Exploring a nanobody interface with a DUF3368 protein

The target was a DUF3368 domain-containing protein from Bacteroidota: MPDQEKQIEQIDWIKVKAPQDQGMIVQLLEKIGLGEAESIVLAMEEQAKYLIIDEYKGRMIADSYGIKIVGILGVLIQAKQKGAISAAKPHIDQLIEIGFRLDKKLIERVLKGLGEL

The starting nanobody, numbered sequentially along its chain, was: QVQLQESGGGLVQAGGSLRLSCAASGGKTLLLLMGWFRQAPGKEREFVAASDYIDGSTYYADSVRGRFTISRDNAKNTVYLEMNSLKPEDTAVYYCAASDNNFTPFSRPENVNFWGQGTQVTVSS

In silico complex, binder last:
């Protein structure tokens, strides 16, 4: 996973941060993976407007803390529609390359709707 | 500017069925959520149902779950609401609603970007 972490840090619209509340992370590790636990704790520490999280137990726990959640494809669509990125496809390709599991039928639907097929 | 046009409202007896349609036009914005709210006389506008463009997920208010079915035709940019087992309590103006984001289901009117003009549904006893 070092190669995937390194690739993420080189993406200029992503900032990598670590959460500080290790006690809460340890508590959450009883139920979910480290990545989900760290993301939830970081979202609370940063008072994040939204948390991108796809794993079911992690989504339920985030919701229980009142954290608003969103799917990653929706973030990319909104970013394009607001002009923050010019195309979604390159970013979807990057996510797949670093290990995101995205349904091919969903990707095709999104790209067709954005005029990128 | 996105425009939403509802159709299919009317008068129906309790236990009956209606099908509402809402067609979106006039915009380039991809509508990530489309759905329905309703407003009975003297009440606040309340969420009824929504459909997510990306994965086809559907969401329902508890009061309509099992009786109403939302569906969406992405090619026609149209959302439908099949309303079965109608009760007098379902009497309301039904508004088509759409959003250019797919944050948590729009259960709150303030998360709606575009509204239709509304169509009256009246359920008689």
């Amino acid at each position: 996973m070092p190669d995937q972490e390194k690739q993420i840090e080189q993406i200029d619209w992503i900032k990598v941060k670590a959460p500080q509340d290790q006690g809460m992370i340890v508590q959450l590790l009883e139920k979910i993976g480290l990545g989900e636990a760290e993301s939830i704790v970081l979202a609370m520490e940063e008072q994040a407007k939204y948390l991108i999280i796809d794993e079911y137990k992690g989504r339920m726990i985030a919701d229980s803390y009142g954290i608003k959640i969103v799917g990653i494809l929706g973030v990319l669509i909104q970013a394009k529609q607001k002009g923050a990125i010019s195309a979604a496809k390159p970013h979807i390709d990057q996510l797949i390359e670093i290990g995101f599991r995205l349904d091919k039928k969903l990707i095709e639907r999104v790209l067709k709707g954005l005029g990128e097929l | 500017q996105v425009q939403l046009q509802e159709s299919g409202g009317g008068l129906v007896q309790a236990g009956g069925s209606l099908r509402l349609s809402c067609a979106a036009s006039g915009g380039k914005t991809l509508l990530l959520l489309m759905g329905w709210f309703r407003q009975a006389p003297g009440k606040e506008r309340e969420f009824v149902a929504a459909s997510d463009y990306i994965d086809g997920s559907t969401y329902y208010a508890d009061s309509v779950r099992g009786r109403f079915t939302i569906s969406r035709d992405n090619a026609k940019n149209t959302v439908y609401l099949e309303m079965n087992s109608l009760k007098p309590e379902d009497t309301a103006v039904y508004y088509c609603a759409a959003s250019d984001n797919n944050f948590t289901p729009f259960s709150r009117p303030e998360n709606v970007n575009f509204w239709g003009q509304g169509t009256q549904v009246t359920v008689s006893s």

All structures and binding effects here were predicted by evaluating computer models of the interface, and none was measured.

The first mutant was Tyr59Ile, in the binder's CDR2. The old tyrosine had no assignable contacts, since the starting design could not be placed reliably on the target. The variant was predicted to be the stronger binder and became the running best. Ile59 rested against the target's Tyr56 and Met60, a hydrophobic patch that may suit a compact, nonpolar side chain.

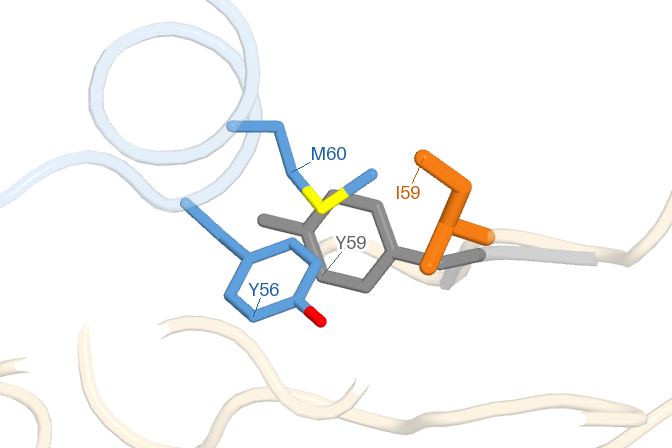
Tyr59Ile near target Tyr56 and Met60, with the old binder overlaid on the new pose (old side chain gray, new orange, target residues blue). In every panel, a dashed line is a polar contact in that particular model; the text follows the consensus of the predictions, so the two can differ.

Leu30Ile/Asp52Phe came next. In CDR1, Leu30 had made a backbone hydrogen bond to the target's Gln81, while Asp52 in CDR2 had touched target Tyr56 and formed a salt bridge with Arg59. In simulations, the mutant was predicted to bind more favorably than the running best, and both replacements were kept. Ile30 retained the bond and packed against target Ile77, Gln81 and Leu114. Phe52 lay against Tyr56 and Arg59. Binder Asn102 also gained hydrogen bonds, while binder Ile59 left Met60. Added nonpolar contact may have outweighed the lost salt bridge, though neither replacement could be credited alone.

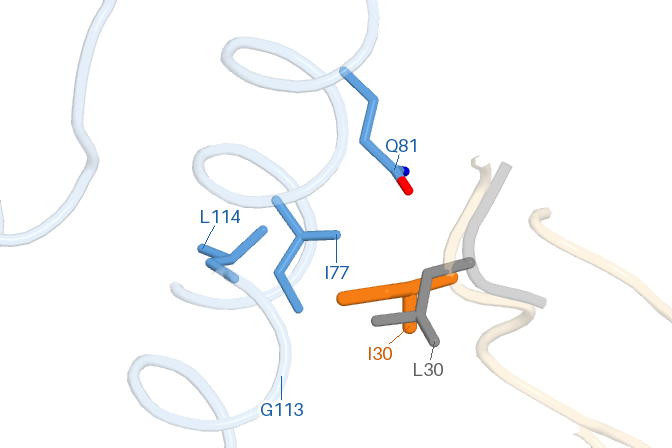
Leu30Ile with target Ile77, Gln81, Gly113 and Leu114.

Ile54Asn changed a CDR2 residue that nestled against the target's Leu73, Ile77 and Leu106, its backbone bonded to Arg109. Predicted binding dropped sharply, and no dependable pose emerged. A polar amide probably fitted poorly among those aliphatic side chains.

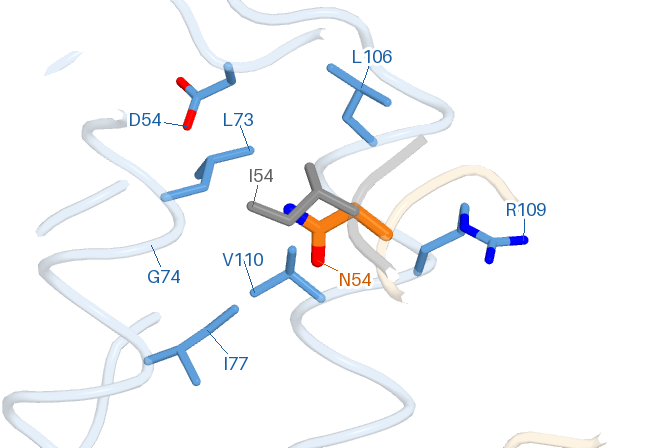
Ile54Asn overlaid on the earlier pose, near target Leu73, Ile77, Leu106 and Arg109.

Asp55Trp replaced the neighboring aspartate, which touched the target's Glu55 and hydrogen-bonded to the backbone of Tyr56. Swapping in tryptophan left a much weaker predicted binder, without a settled position on the target. The bulky indole likely could not reproduce a small carboxylate's bond to the backbone.

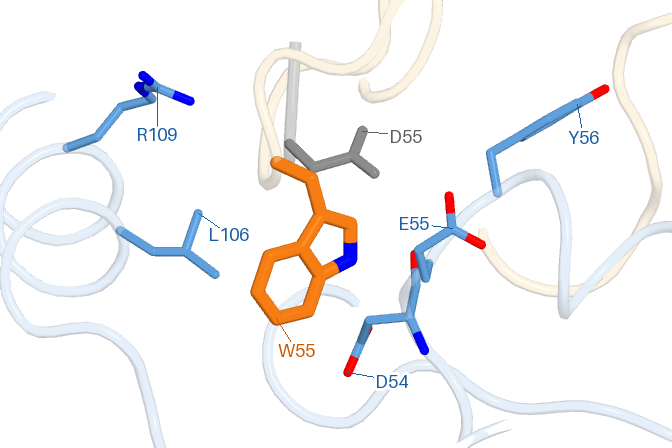
Asp55Trp with target Asp54, Glu55 and Tyr56.

Asn102Tyr moved to CDR3, where the asparagine hydrogen-bonded to the target's Arg59 and the Gly71 backbone, and sat against Gly71 and Gly74. With tyrosine, the predicted hold loosened greatly and the pose became uncertain. Glycines let a partner come close to the main chain, so this spot may need a short polar group.

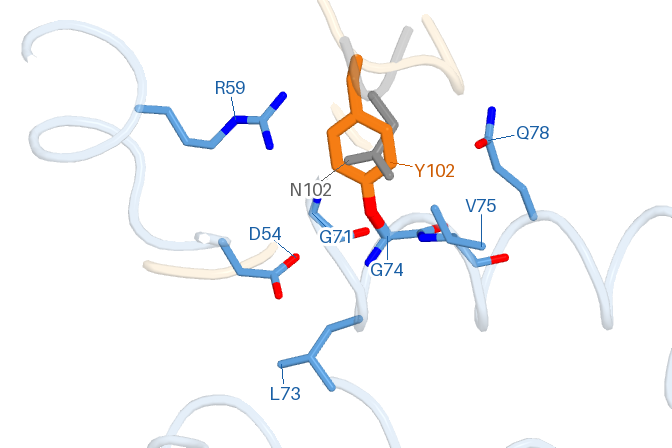
Asn102Tyr with target Arg59, Gly71 and Gly74.

Phe52Leu altered the binder ring lying against the target's Tyr56 and Arg59. The modelled interaction was badly undermined, leaving no trustworthy pose. Leucine is also hydrophobic, so the flat aromatic face, well suited to tyrosine and arginine neighbors, may have been what mattered.

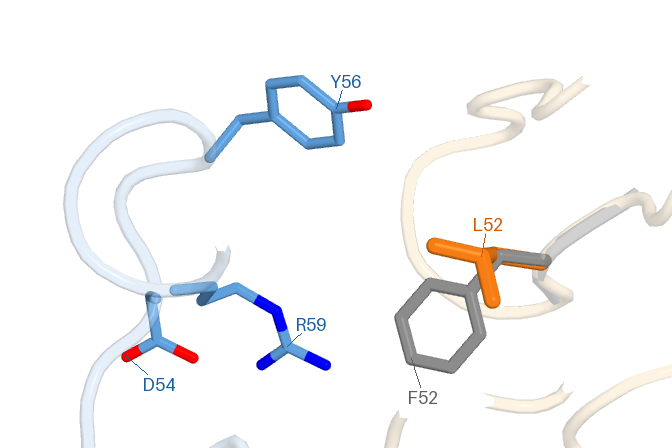
Phe52Leu with target Asp54, Tyr56 and Arg59.

Asp55Phe returned to the aspartate bonded to the target's Tyr56 backbone. Built from the running best, this variant was predicted to be far weaker and could not be placed with confidence. Phenylalanine has no polar group to supply that bond, which supported the explanation for tryptophan.

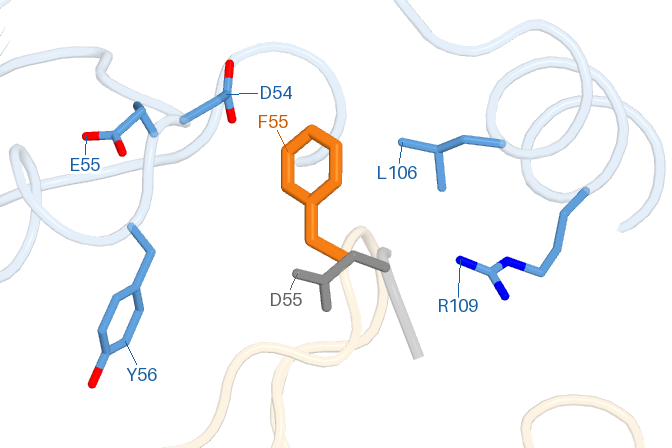
Asp55Phe with target Asp54, Glu55 and Tyr56.

Ile54Thr/Asp55Gly changed both the isoleucine against the target's Leu73, Ile77 and Leu106 and the aspartate bonded to Tyr56. In simulations, the mutant was predicted to bind far less favorably and found no reliable orientation. Threonine reduced the nonpolar surface and glycine removed the carboxylate, so either or both could have been responsible.

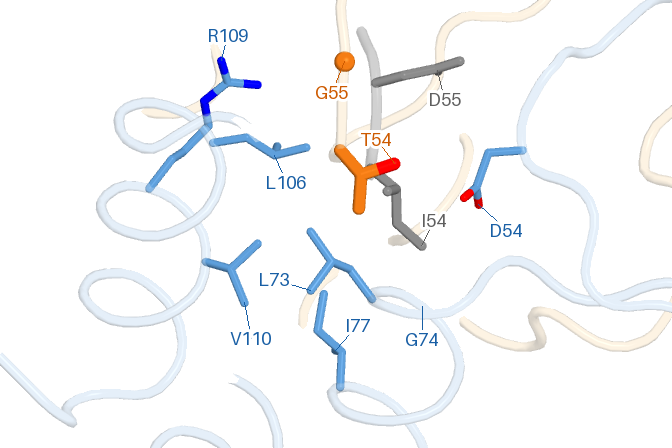
Ile54Thr/Asp55Gly with target Leu73, Ile77, Leu106 and Arg109.

Ile54Val/Asp100Pro paired a replacement at the same aliphatic patch with one in CDR3, where the backbone of Asp100 bonded to the target's Gln78. Computed binding fell steeply, with no convincing pose. Valine is a carbon smaller than isoleucine, while proline restricts the backbone and lacks an amide hydrogen. This mutant could not separate those effects.

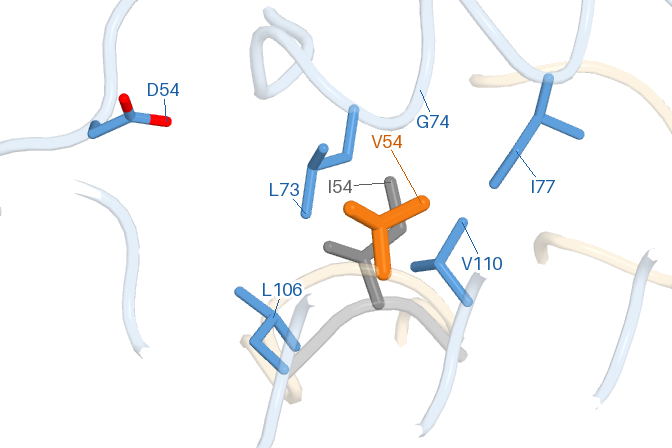
Ile54Val with target Leu73, Ile77, Leu106 and Val110.

Ser57Asp altered a CDR2 serine that only grazed the target's Tyr56. Swapping in aspartate gave a much weaker predicted binder whose placement was unresolved. So light a contact did not explain the loss, though a charge near the binder's own Asp55 may have been unfavorable.

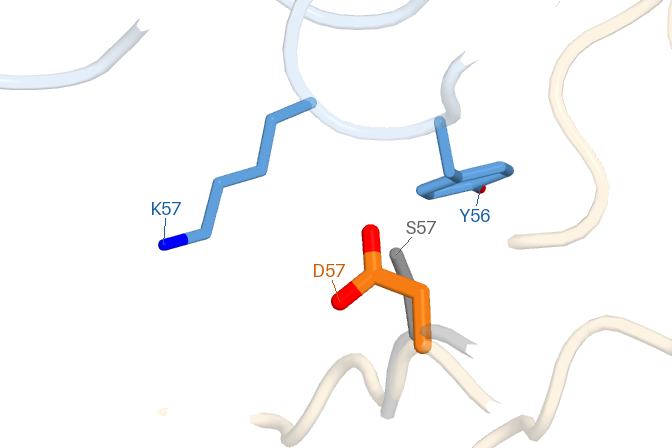
Ser57Asp overlaid on the earlier pose, beside target Tyr56 and Lys57.

Ser107Val changed a CDR3 serine that had no consistent contact with the target. With valine, the modelled hold tightened, and this mutant became the running best. Val107 reached the target's Met60, and binder Phe103 gained contact with target Tyr50. Covering the methionine with a nonpolar group plausibly helped.

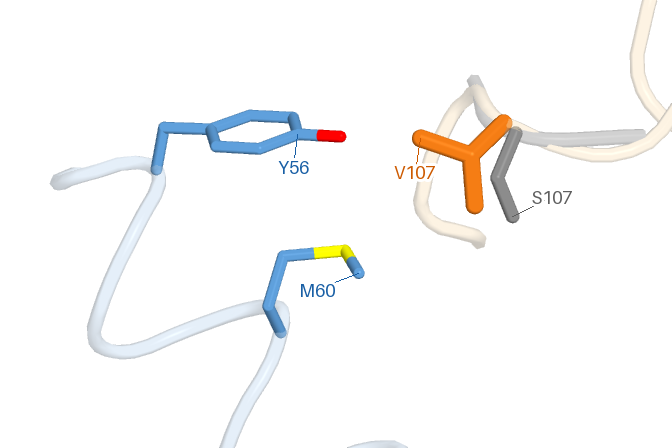
Ser107Val with target Tyr56 and Met60.

Thr104Arg replaced a CDR3 threonine that brushed the target's Arg59 and Ile69. The predicted interaction was essentially undisturbed, and the threonine stayed. Arginine made the same faint contacts, suggesting that this side chain lay mostly outside the interface.

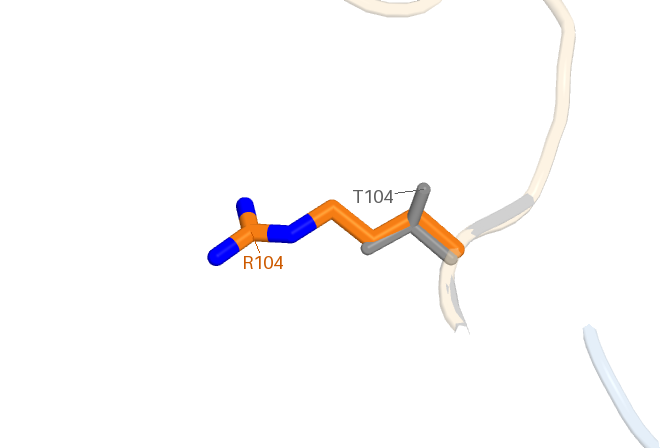
Thr104Arg, with no target residue near enough to be drawn.

Phe106Met changed a CDR3 residue whose backbone hydrogen-bonded to the target's Tyr56. The variant was predicted to be a far stronger binder and took over as the running best. Met106 packed against target Met60 and no longer made that bond, though binder Pro105 now had a backbone bond to Tyr56. Val107 no longer held its Met60 contact. A flexible side chain may have fitted this surface better than a rigid ring.

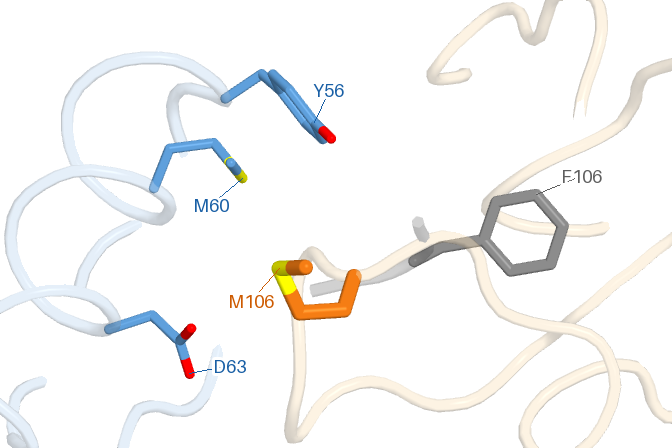
Phe106Met with target Tyr56, Met60 and Asp63.

Ser57Arg revisited the serine, which by now rested against the target's Tyr56. In simulations, the mutant was predicted to bind much less favorably than the running best. Arg57 formed a salt bridge with target Glu55 but also came close to the positively charged Lys57. Binder Pro105 lost its Tyr56 bond and Met106 left Met60, despite new contacts elsewhere. Since both charges had fared poorly, binder position 57 seemed to prefer a small, neutral residue.

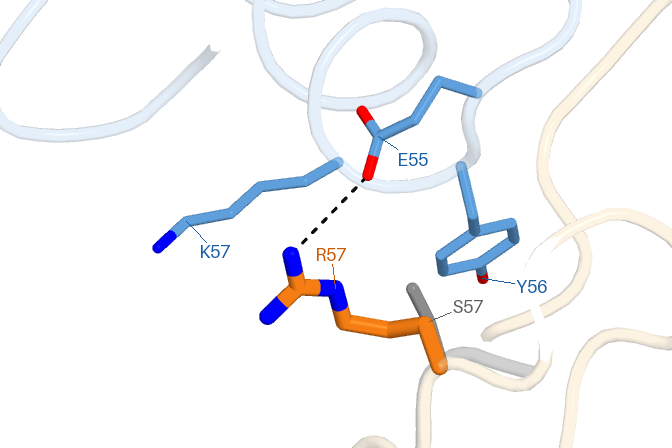
Ser57Arg with target Glu55, Tyr56 and Lys57.

Ile59Tyr/Asn102Leu replaced the isoleucine touching the target's Tyr56 and the asparagine bonded to Arg59 and Gly71. Predicted binding went down substantially. Binder Tyr59 touched target Tyr56 and Met60, while Leu102 lay against Gly74, Val75 and Gln78 without the asparagine's hydrogen bonds. Binder Pro105 also lost its bond to Tyr56. The missing polar contacts may have mattered, but the loss could not be assigned to either replacement.

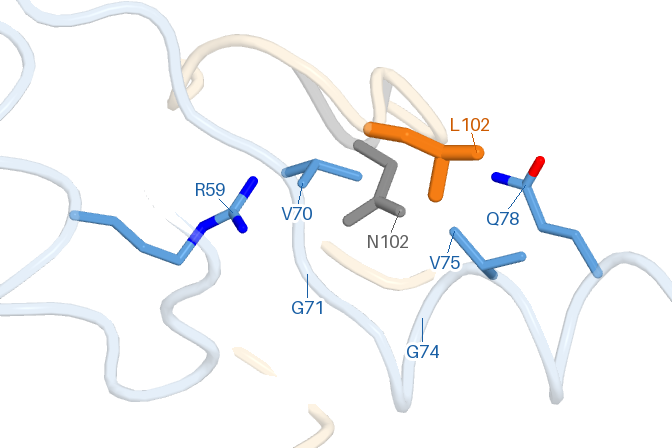
Asn102Leu with target Arg59, Gly71, Gly74, Val75 and Gln78.

Ile54Val was then tried alone, on an isoleucine that now packed against the target's Leu73. Swapping it in left a much weaker predicted binder. Val54 still touched Leu73 and added contacts with target Leu106 and Arg109, but binder Ile30 lost Leu114, and Ser57 and Pro105 lost contacts with Tyr56. The smaller side chain may have shifted the whole binder, suggesting that isoleucine's size mattered as well as its hydrophobicity.

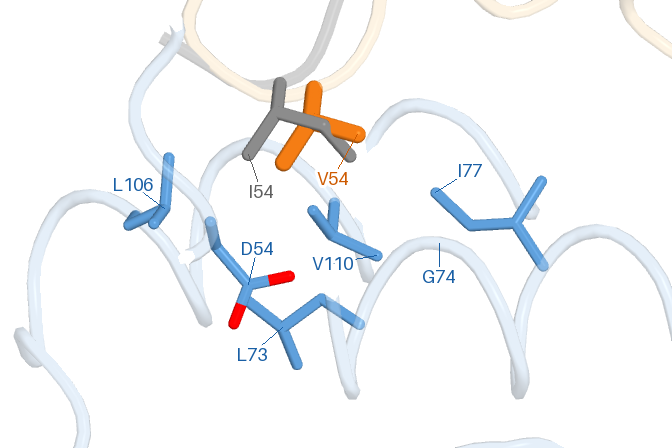
Ile54Val with target Leu73, Ile77, Leu106 and Val110.

Ile59Tyr on its own restored the starting residue in place of the isoleucine against the target's Tyr56. The modelled hold loosened markedly. The tyrosine touched target Tyr56 and Lys57 and bonded to the Lys57 backbone, but binder Ser57 lost Tyr56, and Pro105 lost both its Tyr56 bond and its Arg59 contact. The larger ring probably disturbed the packing around Tyr56. It could also have accounted for the preceding double mutant's decline, leaving the effect of Leu102 unknown.

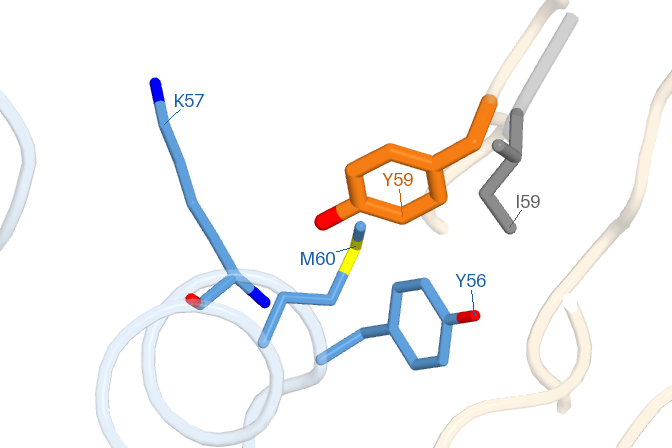
Ile59Tyr with target Tyr56, Lys57 and Met60.

The best design overall carried Leu30Ile/Asp52Phe/Tyr59Ile/Phe106Met/Ser107Val. It had a confidently modelled interface and was predicted to bind far better than the start.

Its sequence was: QVQLQESGGGLVQAGGSLRLSCAASGGKTILLLMGWFRQAPGKEREFVAASFYIDGSTIYADSVRGRFTISRDNAKNTVYLEMNSLKPEDTAVYYCAASDNNFTPMVRPENVNFWGQGTQVTVSS

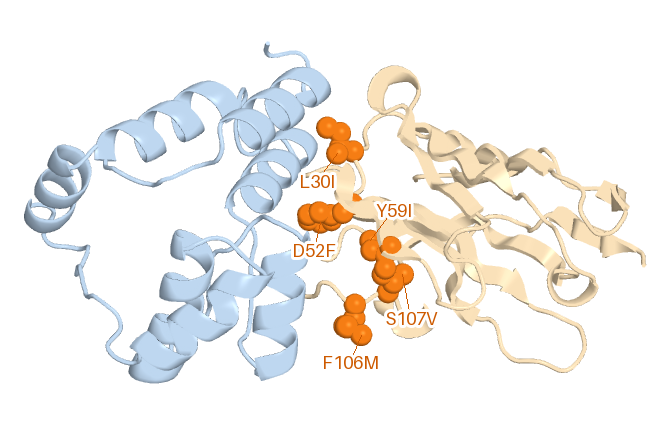
The final complex, with the target pale blue, the binder pale orange and side chains that differ from the start as orange spheres.

The predictions favored a binder that closely surrounded the target's Tyr56, Arg59 and Met60. That meant an aromatic ring at binder position 52, a small neutral residue at 57, a compact hydrophobe at 59 and a flexible nonpolar one at 106. Pro105 lay across all three target residues, and valine was preferred to serine at 107. Further hydrophobic contact came from binder Ile30 against target Ile77 and Leu114, Tyr53 against Ile77, Ile54 against Leu73, and Phe103 against Tyr50 and Val70. Short polar side chains were favored at binder positions 55 and 102, where aspartate and asparagine bonded to the target backbone at Tyr56 and Gly71.

The models argued against aromatic rings at binder positions 55, 59 and 102, a charge at 57, leucine at 52, and a smaller or polar residue at 54. They also gave little reward for a new salt bridge or hydrogen bond when it came at the expense of the fit around the target's Tyr56.